# Fitting a minibinder to the loops and strands of a DUF6575 protein

Loops pose an awkward chemical problem: they expose backbone groups that need hydrogen bonds right beside side chains that prefer to be out of water. This site, on a DUF6575 domain-containing protein from Planktothrix, is mostly loop, with two aromatic residues on strands and some acidic groups. Our binder has 65 residues with which to match that mixture. Every structure and binding effect below is computed, not measured.

Target sequence: MNTLNGCPLNKFPLNLQYVADLIYFDGPLVSLLENESGESYLYCWSDVNSVDNRWLVFRVTKNSLQDYLLGKVSLRDLILNPVDAFHYAIDIDNDLEVKNTFWILPENLPDSYVPEEDSYHDPSLLNPEQGEEDMKLIESKINYKENNLIQIGANNR

Starting binder: EDPFEVLYREGVFSKEELDEIRATWTPEQREVFLRFQMADLEGASPEELARIFREYPDAFREDPR

The predicted pose of the binder on its target:
């Protein structure tokens, strides 16, 4: 497993709830999760050794998630441009316990963790049994957030 | 005041973890770690934390000794 050029943390500070899988191959590779405030996060499988799996965890906006689903931006674009300008990297063992947590800048990610330039959304990479339900769940999260923006007034006004 | 004592008092890290960092990490690793952790305790934005980390771009790579 790659050595990370990032700051170790003593714990993973987020409490996230699973929503759906965006990419599935013999298990989830990219998943959508949400925090208690409804903010969207992606979990992206990035590395493994004999005991742990490493996931990148980063926040995305509903708009950038929608742009990904529409093929306007790639997964590479999302990973290189996280909303908060950093990633968590977490090592999870076979008992689903977080063993290591790192704070890491996108520019410091190992090249092997960054998807190819043509890493656009591909519906054939969805779970073959659950992909339609996964897409419905993802779309519902995108639309729900838009309703909550109305009461604040329009940008640029 | 000693930033290691602050991190211990705030309960962010155990005494054993801080003693290991003090004893085994490079001066650069300790400096960026302490600056990062103290800024984070004071509520620094991700942009501020990124500026700290970018001053030490290779601090947490495996040691190039």
């Amino acid at each position: 497993m790659n050595t990370l050029n990032g700051c170790p943390l003593n714990k993973f500070p987020l409490n996230l709830q699973y929503v759906a899988d965006l990419i599935y191959f013999d298990g989830p590779l990219v998943s959508l999760l949400e925090n208690e405030s409804g903010e969207s996060y992606l979990y992206c499988w990035s590395d493994v050794n004999s005991v742990d799996n490493r996931w990148l965890v980063f926040r995305v906006t509903k708009n950038s998630l929608q742009d990904y689903l529409l093929g306007k931006v790639s997964l590479r674009d999302l990973i290189l441009n996280p909303v908060d300008a950093f990633h968590y990297a977490i090592d999870i063992d076979n008992d689903l316990e977080v063993k290591n947590t790192f704070w890491i800048l996108p520019e410091n990610l190992p090249d092997s963790y960054v998807p190819e330039e043509d890493s656009y959304h591909d519906p054939s990479l969805l779970n073959p049994e659950q992909g339609e339900e996964d897409m419905k769940l993802i779309e519902s999260k995108i639309n729900y957030k838009e309703n909550n923006l109305i009461q604040i007034g329009a940008n640029n006004r | 005041e000693d930033p290691f004592e602050v991190l211990y008092r705030e309960g962010v890290f155990s005494k054993e973890e801080l003693d290991e960092i003090r004893a085994t990490w490079t001066p650069e690793q300790r400096e960026v770690f302490l600056r990062f952790q103290m800024a984070d305790l004071e509520g620094a934005s991700p942009e501020e934390l990124a500026r700290i980390f970018r001053e030490y771009p290779d601090a947490f790579r495996e040691d190039p000794r």

Each candidate mutates the baseline, the best binder so far, and only improvements carry forward.

## Helix 4

According to the prediction, P46→K/A50→R/F53→Y makes the binder worse at holding the target. Helix 4 gains two positive charges and a hydroxyl, but neither this candidate nor the start can be placed reliably, so contacts offer no explanation.

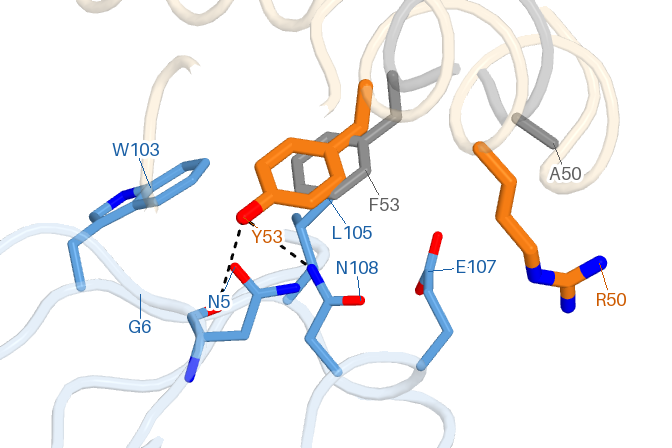
F53→Y and A50→R overlaid near target W103 and L105, with old side chains gray, new ones orange and target residues blue. Each close-up shows one of several predicted models, with close polar atoms joined by dashes; some don't hold up in repeat predictions, and the text doesn't count them.

## Helices 1 and 3 and the loop between them

G11→L/D40→W may, by the model's estimate, render the binder more potent, and it becomes the baseline. A defined pose emerges, with W40 lying against target L9, P13, Y88 and W103, while L11 only grazes target N10. Trading a carboxylate for a broad ring plausibly suits this nonpolar patch, though the two mutations are not separated.

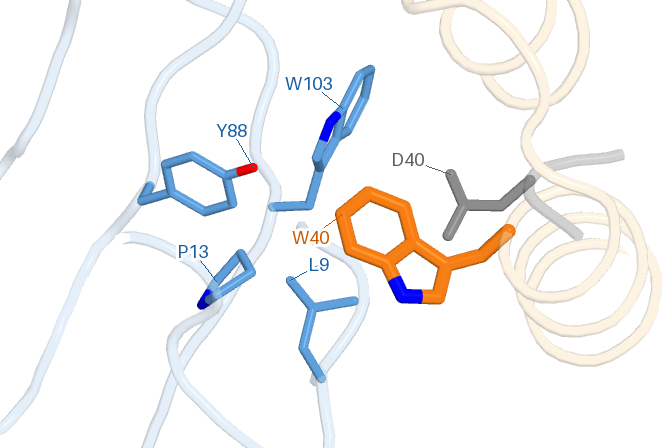
D40→W among target L9, P13, Y88 and W103.

For F13→Y/F33→V, the predicted change in binding is a large decrease. In the baseline, F13 rests on target P8, L9 and N10, and F33 also covers that proline. With a hydroxyl added to one ring and the other removed, no reliable pose remains, suggesting that this loop needs its nonpolar cover.

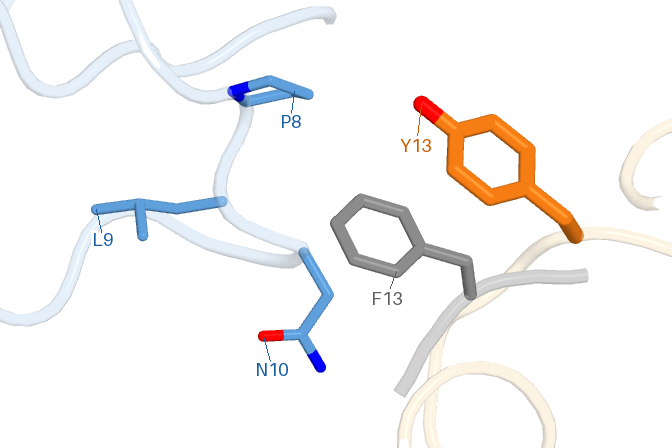
F13→Y overlaid near target P8, L9 and N10.

The prediction has F33→R/F60→K holding the target far less well. Phenylalanines that met target P8 and N5, respectively, become flexible cations, and the placement turns uncertain. This is a second setback involving F33, although neither tests it alone.

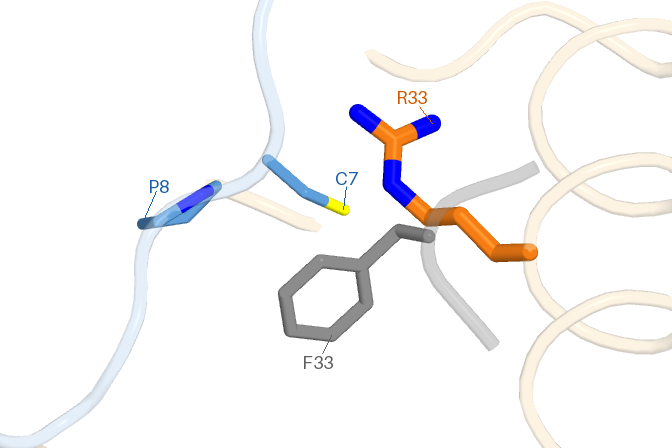
F33→R overlaid near target C7 and P8.

## Helix 4 and the binder's loops

F53→I/R61→W/E62→V is expected to make the binder more potent and is carried forward. The smaller I53 keeps target W103 and L105 but gives up target G6 and C7. W61 brushes target T3 and L4 as well as the N5 that arginine grazed, and V62 loses a faint touch on target T3. These contacts do not clearly explain the gain.

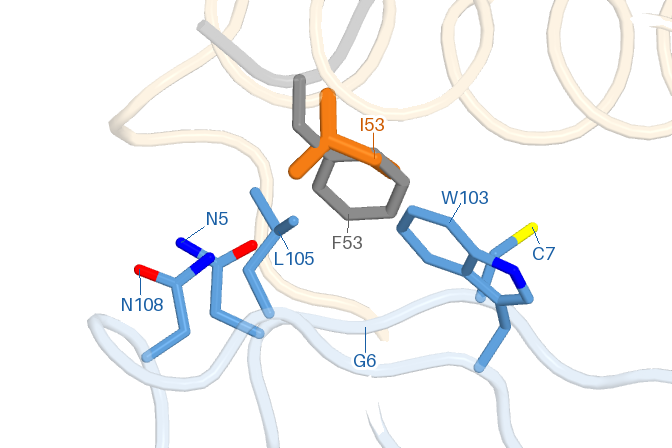
F53→I beside target G6, C7, W103 and L105.

With V12→A/F60→M, computed binding increases, giving a new baseline. M60 settles against target N5, which phenylalanine had only skimmed, perhaps because a flexible chain follows the loop better. A12 loses valine's packing and backbone hydrogen bond with target N10, but L11 picks up such a bond.

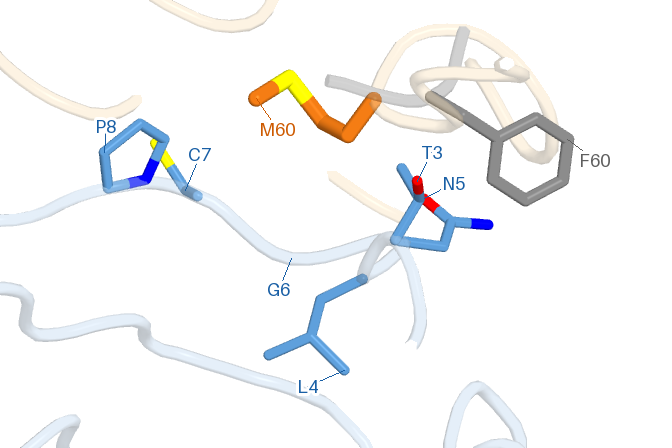
F60→M along the target loop from T3 to P8.

## The helical face and its edges

According to the prediction, L11→R/F36→M/W40→K leaves the binder much worse at holding the target. The pose changes: R11 leaves target N10 for target R59 and D84, while M36 keeps target W103 but loses C7. K40 abandons the tryptophan's nonpolar patch for target V83 and D84, plausibly because a charge fits poorly on that patch.

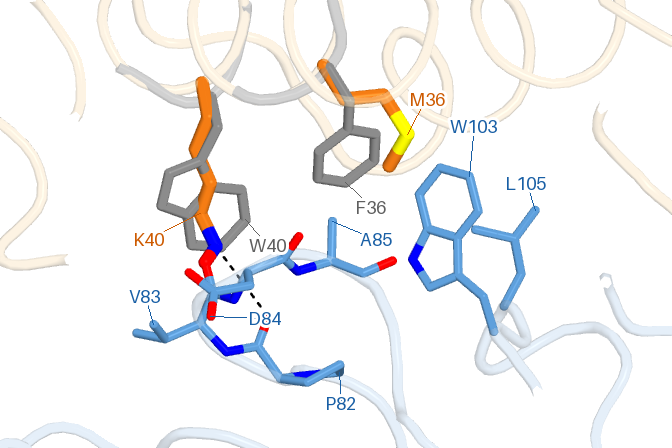
W40→K and F36→M overlaid near target V83, D84 and W103.

W40→F/R54→K may render the binder far less potent, the model suggests. K54 preserves arginine's packing on target L105 and its salt bridge to target E107. F40, however, reaches only target L9, losing P13 and Y88. The smaller ring is the likelier culprit, so being aromatic seems insufficient here.

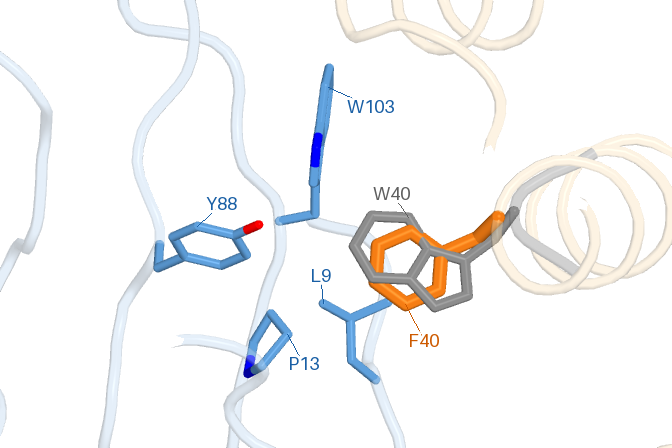
W40→F beside target L9, P13 and Y88.

Predicted binding drops sharply with Q37→V/P46→Y/L49→W. Previously Q37 hydrogen-bonded to the backbone of target P8, P46 met target F86, and L49 met target W103. Now no dependable pose is found. Valine's side chain cannot make that bond, and two bulky rings may crowd the interface.

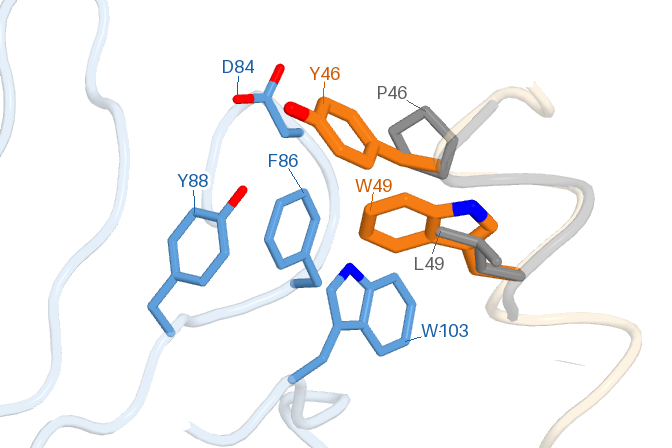
P46→Y and L49→W overlaid near target F86 and W103.

In the prediction, L11→G/A59→S/V62→E holds the target about as well as the baseline, which stays. G11 loses the backbone hydrogen bond to target N10, but A12 now rests against that residue and S59 gains a backbone bond to target N5. Position 62 grazes target T3 either way. The changes may cancel, or each may matter little.

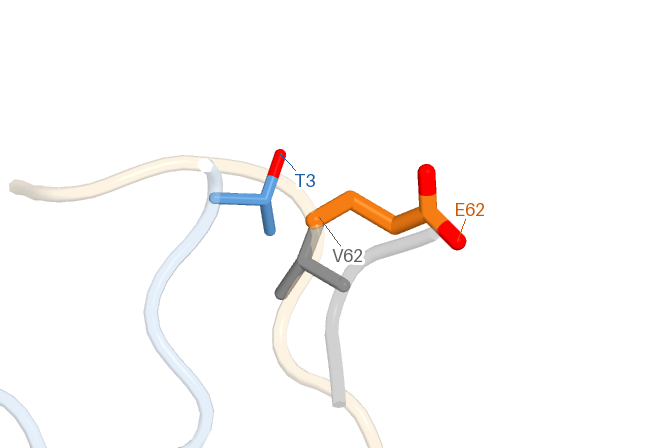
V62→E beside target T3.

L49→I/A50→V is modelled as less potent. Position 49 still meets target W103, and position 50 still meets target L105, so no lost contact accounts for it. Both new side chains branch close to the backbone, which helices tend to disfavor.

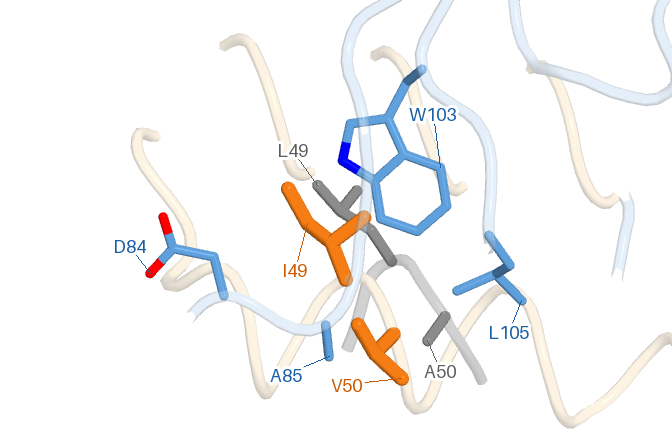
A50→V and L49→I against target W103 and L105.

For A50→L/R54→G/P57→S, the computed result is a large decrease in binding. The baseline's A50 and R54 touch target L105, its R54 pairs with target E107, and its P57 makes a backbone hydrogen bond to target N5. The candidate cannot be placed with confidence. Glycine removes the charge and may loosen the helix, while leucine may be too big.

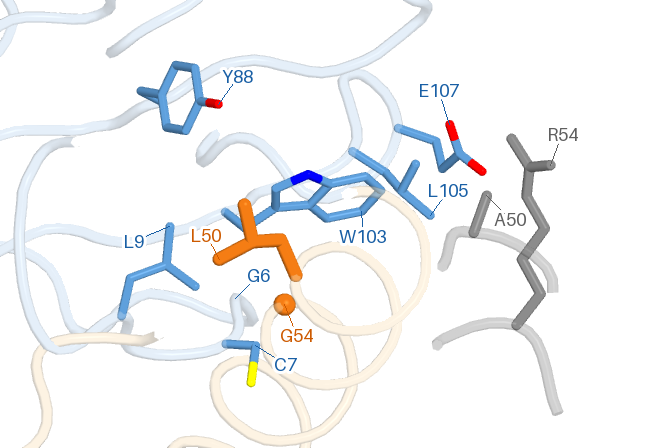
R54→G and A50→L overlaid near target L105 and E107.

## From the helices out to the tail

According to the prediction, P46→S/D58→N improves the binder's hold, and both mutations stay. S46 keeps proline's contact with target F86 and adds a hydrogen bond to the backbone of target D84, something proline cannot donate. Position 58 makes no lasting contact before or after. The new bond is an attractive explanation, but binder P64 also gains packing on target N100 and F102, while binder D63 nears the like-charged target D91.

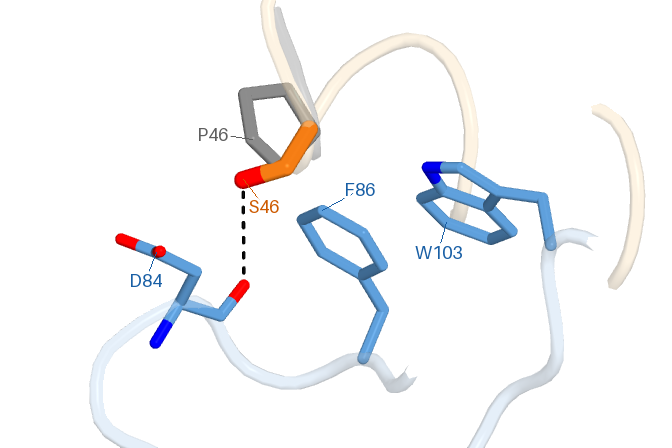
P46→S beside target D84 and F86.

W25→A/S46→V/R65→Q may leave the binder far less potent, as modelled. A25 no longer reaches target P8, and V46 touches target F86 and W103 but loses the bond to target D84. Q65 gives up all of arginine's contacts, including salt bridges to target D47, D52 and D91. Any of these losses could contribute.

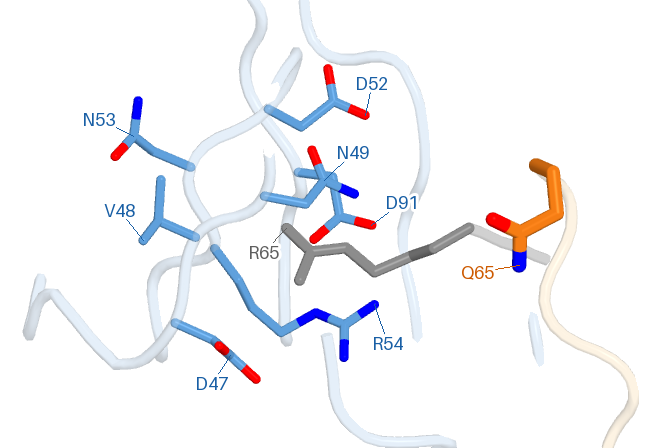
R65→Q near target D47, D52 and D91.

Predicted binding decreases with E42→D/V62→T. Position 42 stays free of the target, while T62 gains contact with target M1. Elsewhere, binder A50 leaves target L105 and binder R65 loses its salt bridge to target D91, so the cost may be indirect.

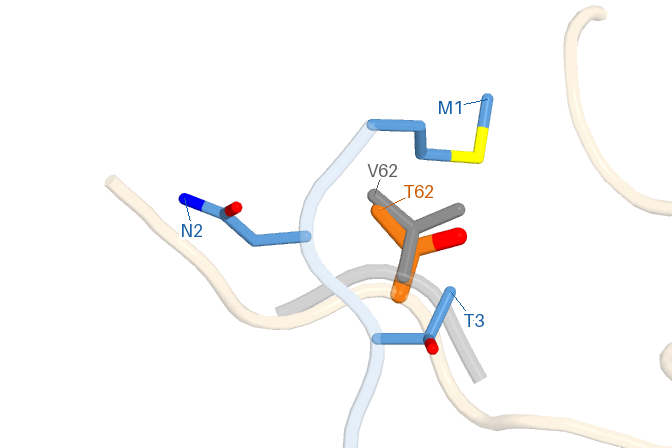
V62→T beside target M1, N2 and T3.

The prediction makes Q37→F/R54→E/R65→S much worse at holding the target. No trustworthy pose survives the removal of side chains that bonded to target P8's backbone and to target D47, D52 and D91. In the old pose, binder E54 would also face target E107, probably turning attraction into repulsion.

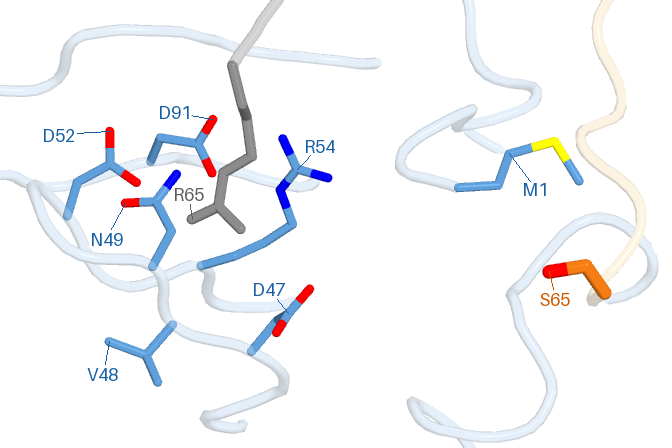
R65→S overlaid near target D47, D52 and D91.

W40→A/A59→L/W61→N is expected to render the binder far less potent. The pose shifts, A40 loses target L9 and P13, and N61 merely skims the loop where tryptophan covered target N5 through P8. L59 gains contact with target C7, apparently too little to replace two large rings.

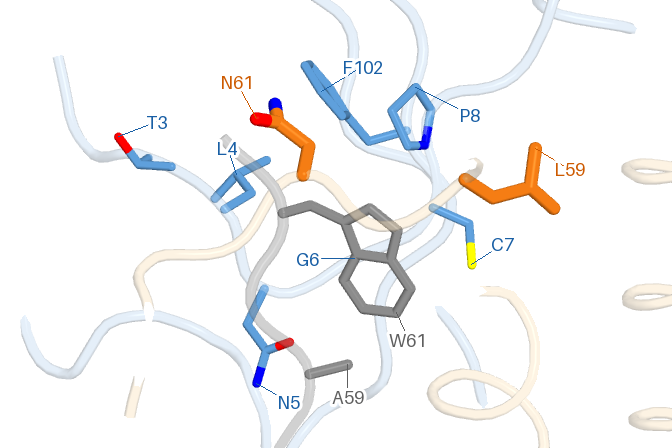
W61→N and A59→L along target T3 to P8.

With I53→L/W61→R/P64→A, predicted binding increases, and the candidate becomes the baseline. L53 keeps target W103 but not L105, R61 keeps only target N5, and A64 releases target N100 and F102. In return, binder P57 regains its backbone bond to target N5, and binder M60 moves from target T3 onto G6 and C7. Binder D63 loses both a salt bridge to target R54 and its unfavorable closeness to target D91. A better-seated tail may explain the gain, but no single mutation can claim it.

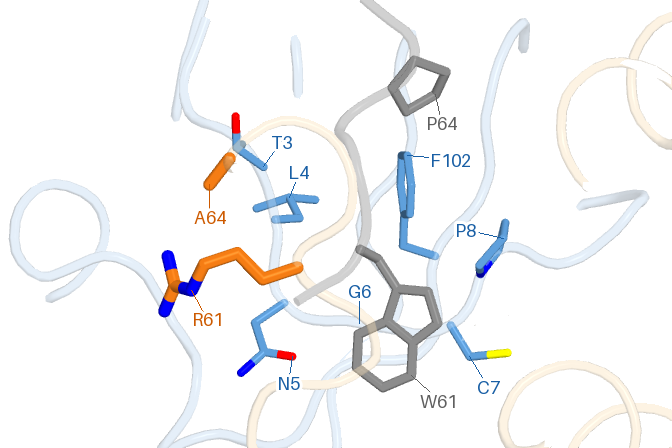
W61→R and P64→A near target N5, G6, C7 and F102.

## What this target wants

That last candidate is the best overall, predicted to bind far better than the start and with a confidently modelled interface.

Final binder: EDPFEVLYRELAFSKEELDEIRATWTPEQREVFLRFQMAWLEGASSEELARILREYPNAMRVDAR

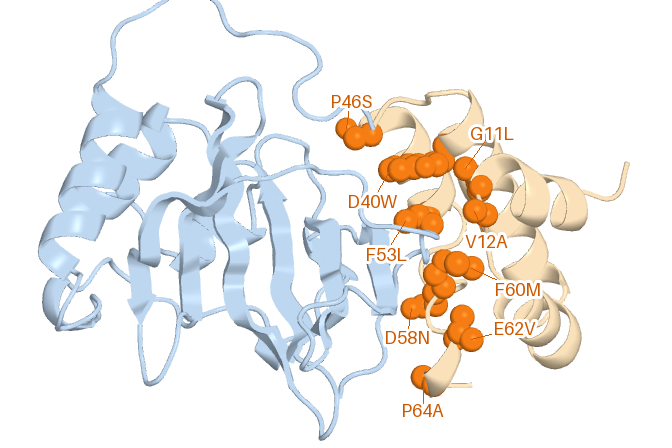
The final complex, with the target pale blue, the binder pale orange and side chains that differ from the start as orange spheres.

The predictions favor broad nonpolar cover, most clearly tryptophan at binder position 40, spanning target L9, P13 and Y88. Every candidate that replaces it fares far worse, although always alongside other mutations. Binder F13, W25 and F33 add aromatic cover over target P8 to N10, while binder F36, L49 and L53 gather on target W103.

Around this core, the favored design has well-placed polar groups: Q37 for the backbone of target P8, a small donor such as S46 for the backbone of target D84, and a positive residue at 54 for target E107. In the tail, P57, a flexible M60 and R61 follow target N5 to C7, and position 61 need not be aromatic.

The predictions argue against shrinking or charging the aromatics at binder positions 33 and 40, putting bulkier or beta-branched residues at 49 and 50, and removing or reversing the charge at 54.